Substitutions in a minibinder against the ribonuclease P protein component

The target was the ribonuclease P protein component from Flavobacteriaceae.

Target sequence: MDQSLGIEQRLKNKILIGKLFSQGSSVSKYPLRLVYLKTEHNPETTIKVAVSVSKRSFKKAVDRNRIKRLIREVYRLNKILFTEQVAGESYAFIFLYTGREMPVFDELQNTLVKLSEKFKQQLNT

Starting binder sequence: NMEDEKRAKLIKDLIGKYLLSKDPKEVERLRKEIRKAIEEASPKVREKLSGWIELMENAAQLAEEKGQAPADVWDDLQ

Structure prediction before any mutation:
Amino acid sequence: MDQSLGIEQRLKNKILIGKLFSQGSSVSKYPLRLVYLKTEHNPETTIKVAVSVSKRSFKKAVDRNRIKRLIREVYRLNKILFTEQVAGESYAFIFLYTGREMPVFDELQNTLVKLSEKFKQQLNT
Amino acid sequence: NMEDEKRAKLIKDLIGKYLLSKDPKEVERLRKEIRKAIEEASPKVREKLSGWIELMENAAQLAEEKGQAPADVWDDLQ
Repeated sequence: MDQSLGIEQRLKNKILIGKLFSQGSSVSKYPLRLVYLKTEHNPETTIKVAVSVSKRSFKKAVDRNRIKRLIREVYRLNKILFTEQVAGESYAFIFLYTGREMPVFDELQNTLVKLSEKFKQQLNT
Repeated sequence: NMEDEKRAKLIKDLIGKYLLSKDPKEVERLRKEIRKAIEEASPKVREKLSGWIELMENAAQLAEEKGQAPADVWDDLQ
């Protein structure tokens, strides 16, 4: 893959990924779960994102890739709901799809909105 | 509660190491340790960490399917 074409908001740093899993927090609203970690400040990017879909629930790679694309698109269109809550601090996010059926865009968008409310609540506690 | 926090931290740390491992012996050892730690965890801890557990299972299944280490399949989780 050509690194000059990589998306700045994609989570690729293995050291950061390791820290995310060892130190991160989560919020959930079925069928989405967000695992997140506050990271060292990076003025060029606020939030780096990865997406994971269960192979147990979706055996075909094409289905998993379709779900990943849907989640990324819903996030791009609604990322303000998260970026406004972090006050310019940098975060690493992993979204997990925990559903058992193929989602549709509107369902994921409604879920993401509610997930952002849970994220906000957890940050304030 | 402090015991739950220590258990959650242990499980998260083990899963993080697993996802970055390229050593087959380490991978197998970590899978066993993670399974035991989860079995000993309270229902509250298991629910809190369900996302971590699902991600580990996804990586393990993909690694097995591809004959690769968990660290090498990470890009497919994105």

Structures and outcomes were computed rather than measured, each effect coming from a comparison of predicted interfaces.

Following L20H, the binder was predicted to bind less tightly than the starting design. L20, in the binder's first helix, had rested against target K14 and G18. The mutant could not be placed reliably, but polar histidine may have suited that surface less well than leucine.

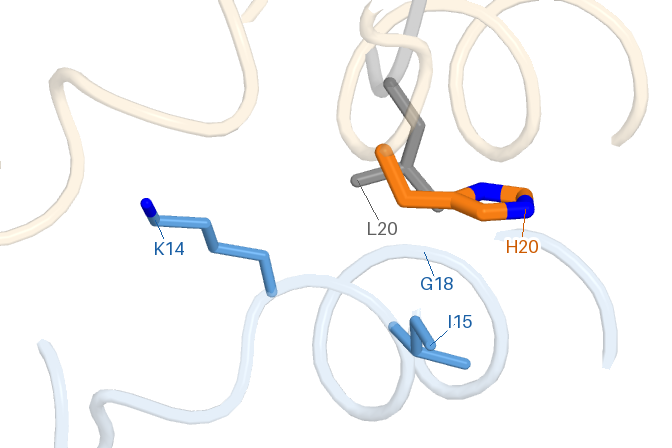
L20H near target K14, I15 and G18, with the old side chain gray, the new one orange and target residues blue. Here and below, any dashes link polar atoms that lie close in one sampled model; the discussion ignores those that don't recur across predictions.

With L55I, the modelled binding was far tighter, and this mutant became the working design. Both side chains reached from the binder's third helix into a hydrophobic patch of target F21, I94 and L96. Isoleucine branches closer to the backbone and may have fitted the patch better. Binder W74 also gained a hydrogen bond to the backbone of target L11.

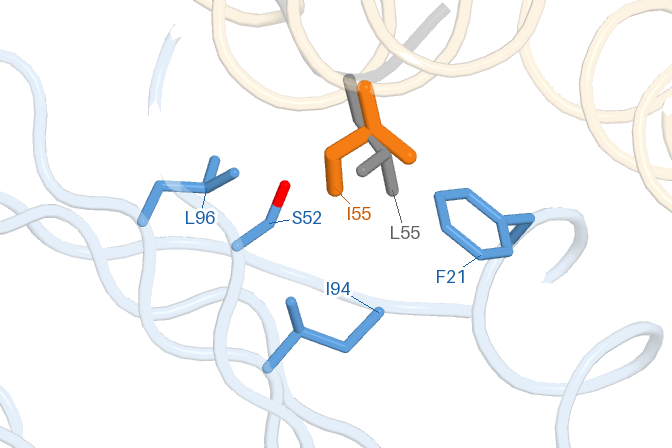
L55I with target F21, I94 and L96.

When I15F was applied, predicted binding weakened sharply. Binder I15, in the first helix, had only grazed target F21, whereas phenylalanine pressed against it. However, binder S50, W52 and I55 lost contacts with target R33, S25 and I94, respectively. The larger ring probably made its contact by displacing other parts of the interface.

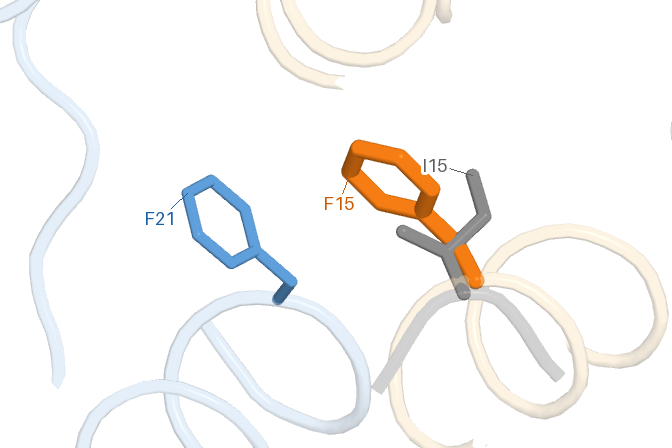
I15F with target F21.

After L20Q, the binder was expected to hold the target more loosely than the working design. Leucine had covered target K14, I17 and G18, while glutamine reached only G18. Binder D72 gained a salt bridge to target K14, but binder Q78 lost its backbone hydrogen bond to target R72. Like histidine, glutamine pointed to a preference for a nonpolar side chain here.

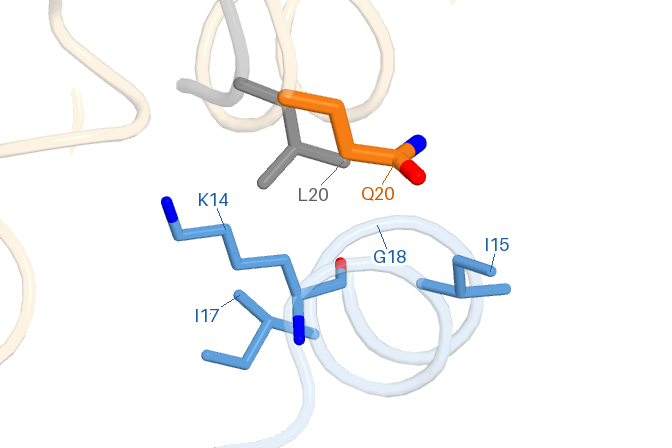
L20Q with target K14, I17 and G18.

Following W52R, L62W and L77Y together, predicted binding was far weaker, with no dependable bound arrangement. Binder W52 had hydrogen-bonded to the backbone of target F21 and lain across target F21, G24, S25, S26 and V35. Binder L62 had touched target K55, and the backbone of binder L77 had bonded to target K68. Trading a broad ring for a flexible, charged side chain was a plausible cause, though the three effects could not be separated.

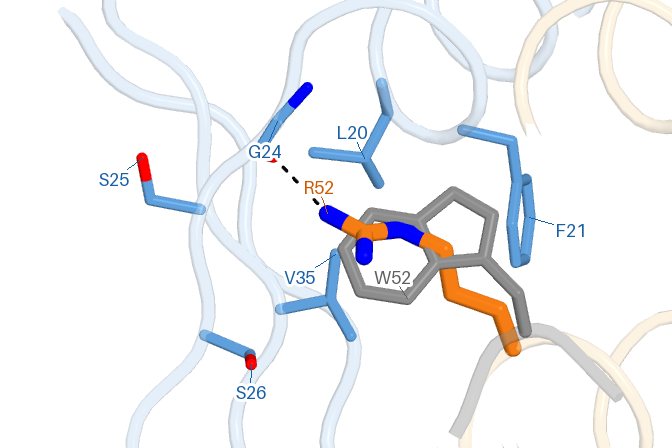
W52R with target F21, G24, S25, S26 and V35.

As for W52F alone, the computed binding was much looser. Phenylalanine kept most of this third-helix position's packing but fell short of target S26 and, lacking tryptophan's ring NH, could not bond to the target F21 backbone. Binder E54 and N58 lost hydrogen bonds too. New packing by binder K12, I15 and I55 apparently did not compensate.

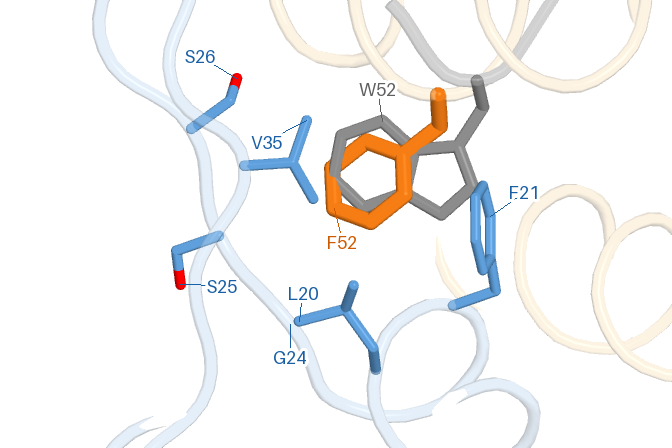
W52F with target F21, G24, S25, S26 and V35.

When L20I, S50T and L77M were applied, predicted binding strengthened, and all three entered the working design. Binder I20 kept leucine's contacts with target K14, I17 and G18, and binder M77 kept the backbone bond to target K68. Binder T50 only brushed target R33, to which serine had hydrogen-bonded. Elsewhere, binder W74 gained packing against target L11, while binder L62 and Q78 lost contacts with target K55 and K68. The contacts did not clearly explain the gain, and no single substitution could be credited.

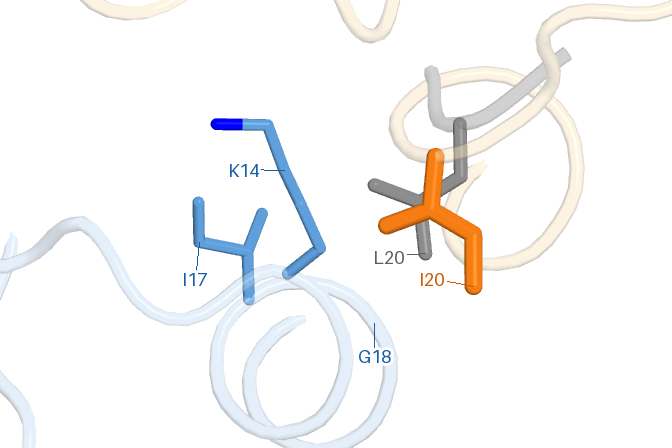
L20I with target K14, I17 and G18.

After W52F was made in this new working design, the modelled hold on the target was far looser. The hydrogen bond to target F21 and the contact with target S26 disappeared again, and the salt bridge from binder E47 to target R33 was among the other losses. An aromatic ring alone seemed insufficient.

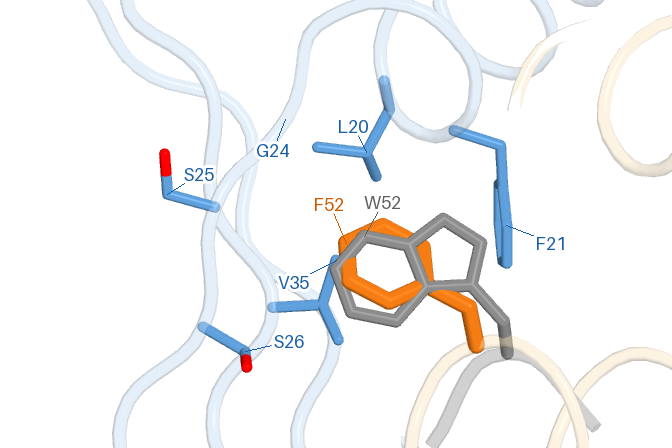
W52F beside target F21, S26 and V35.

Following T50A, the binder was predicted to bind more tightly, and alanine was kept. Neither side chain at this third-helix position did more than skim target R33, so the local contacts offered no explanation. Farther away, binder E54 and Q78 gained contacts while binder N58 and W74 lost some packing. Alanine favors helices more than threonine does and may have steadied this one.

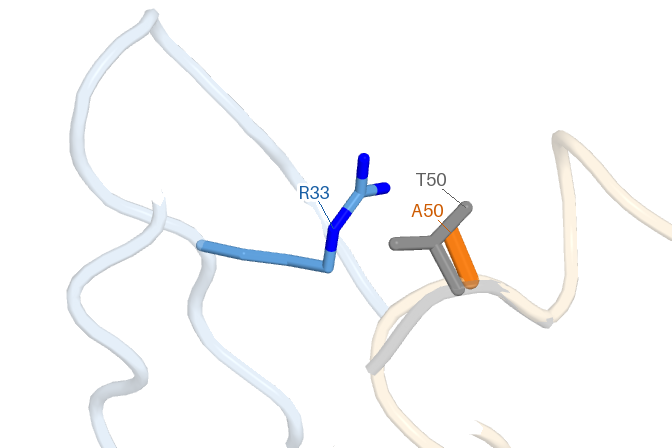
T50A with target R33.

With K12V, the expected binding was far looser. Binder K12, in the first helix, had lain against target S22 and hydrogen-bonded to the backbone of target G24. The mutant's placement was too uncertain to assign contacts, but valine has neither lysine's reach nor its amino group, which probably mattered.

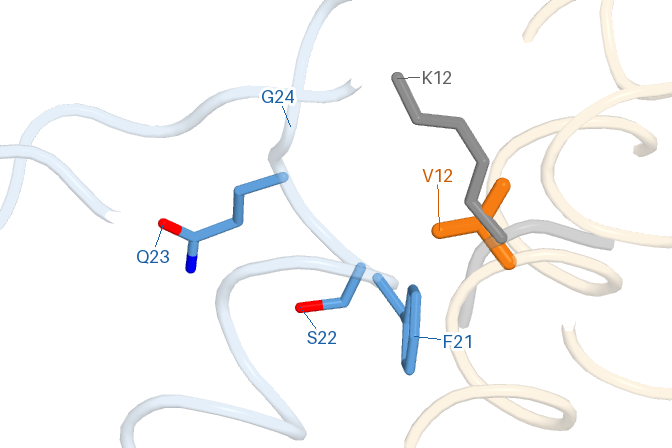
K12V with target S22 and G24.

When M2S, K12V and E65V were applied together, predicted binding weakened greatly, again without a trustworthy complex. Binder M2 had made no consistent target contact, whereas binder E65 had formed a salt bridge with target K55 that valine could not supply. K12V had been damaging by itself, so this mutant said little about the other two substitutions.

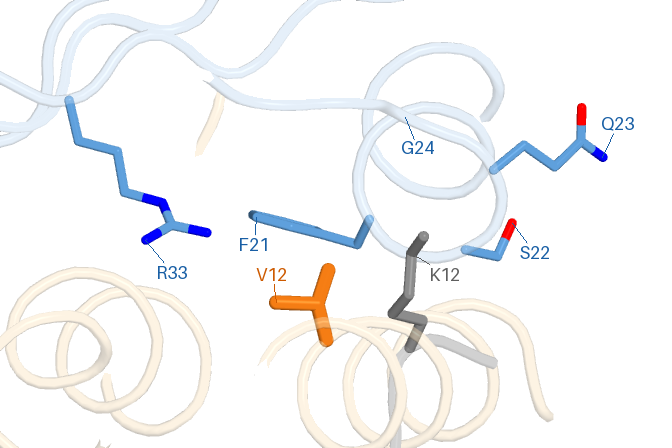
K12V with target S22, G24 and R33.

After E54M, the binder was predicted to hold the target more tightly, and methionine joined the working design. In the third helix, glutamate had touched target S54 and L96, with a hydrogen bond to S54 and a salt bridge to target R56. Methionine gave up those polar bonds but spread across target S52, V53, S54 and L96. Binder E47 and A50 also gained contacts with target R33, as did binder N58 with target K55. Broader packing by a flexible, nonpolar chain seemed to outweigh the lost charge pair.

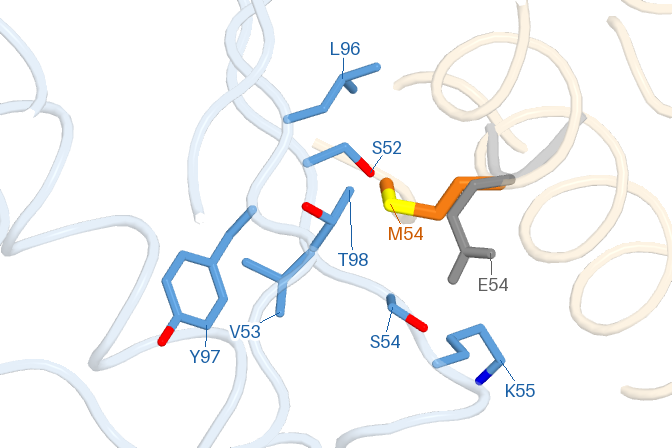
E54M with target S52, V53, S54 and L96.

Following E47K, the binder was expected to bind about as tightly as the working design, which stayed unchanged. Binder E47, in the third helix, had made a salt bridge and a backbone hydrogen bond with target R33. Lysine scarcely reached that arginine, and binder A50 no longer packed against it. Tolerance of a reversed charge suggested that these contacts contributed little.

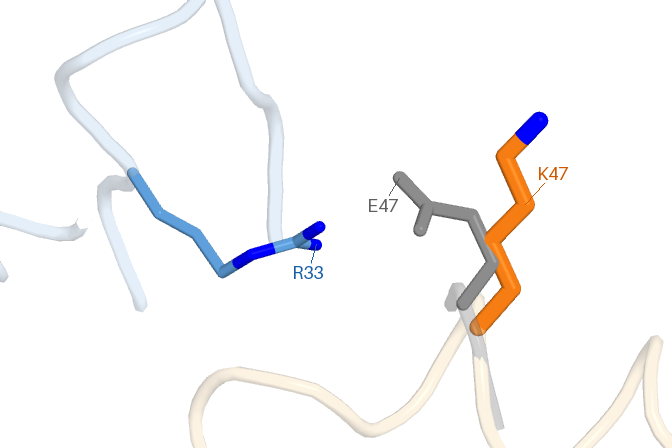
E47K with target R33.

As for M77V, the computed binding was essentially the same, and methionine stayed. The backbone at this fourth-helix position kept its hydrogen bond to target S52 but lost the one to target K68, and binder W74 lost its packing against target L11. The position bonded through its backbone, which may explain why the side chain mattered little.

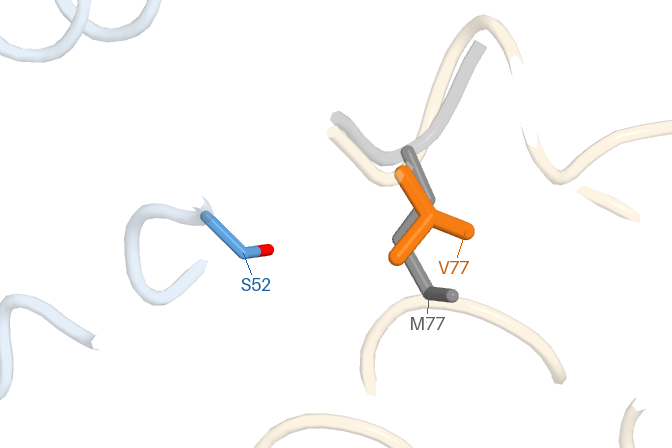
M77V with target S52.

When W52F was applied to the working design carrying A50 and M54, predicted binding weakened greatly. Phenylalanine lost the hydrogen bond to target F21 and the packing against target S25 and S26. Binder K12 and I15 settled against target F21, but binder I20, A50 and W74 all lost contacts. The gains elsewhere had apparently not made tryptophan dispensable.

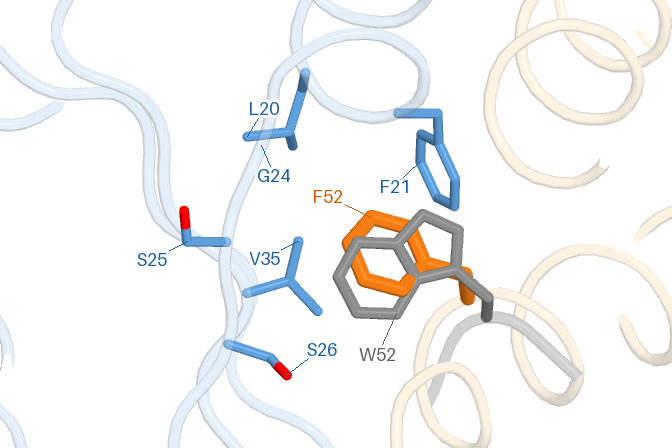
W52F with target F21, S25, S26 and V35.

After W52F, M54I and M77I together, the modelled hold was looser than the working design's. Binder F52 again lacked the bond to target F21 and the contact with target S26. Binder I54 no longer reached target S52 and V53, and binder I77 kept its backbone bond to target K68 but not to target S52. The setback was smaller than with W52F alone, for reasons the contacts did not reveal.

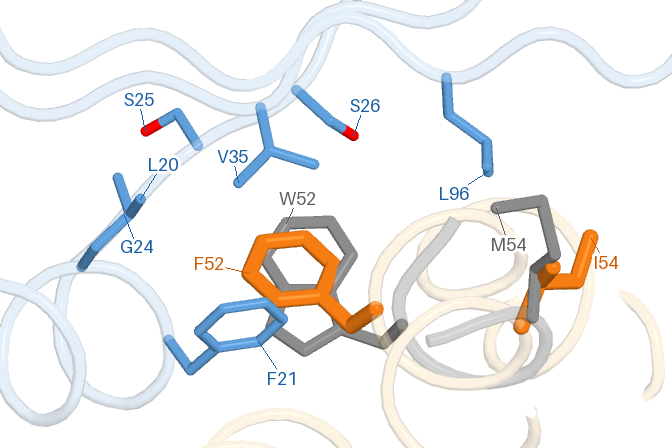
W52F and M54I with target F21, S26, V35 and L96.

The best design carried L20I, S50A (by way of threonine), E54M, L55I and L77M. It was predicted to bind far more tightly than the starting design, through a confidently modelled interface.

Final binder sequence: NMEDEKRAKLIKDLIGKYLISKDPKEVERLRKEIRKAIEEASPKVREKLAGWIMIMENAAQLAEEKGQAPADVWDDMQ

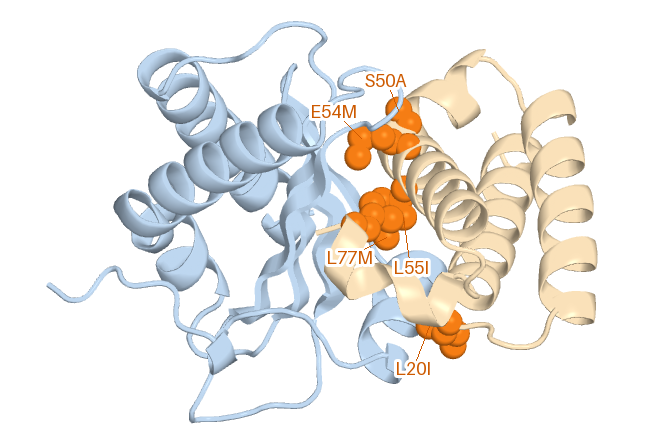
The whole final complex, with the target pale blue, the binder pale orange and side chains that differ from the start as orange spheres.

Overall, the predictions favored a binder that covered the hydrophobic surface around target F21, V35, I94 and L96 while hydrogen-bonding to nearby backbone. On the binder, that meant tryptophan at 52 for its broad ring and NH, lysine at 12 to reach target G24, isoleucine at 55, flexible nonpolar methionine at 54, an aliphatic residue at 20 and alanine rather than threonine at 50. Binder W74 and N58 also made extensive contacts but were never varied, while positions 47 and 77 tolerated change. The predictions disfavored replacing binder W52, even with phenylalanine, shortening binder K12 to valine, placing polar residues at binder position 20, and crowding target F21 with a bulky ring at binder position 15.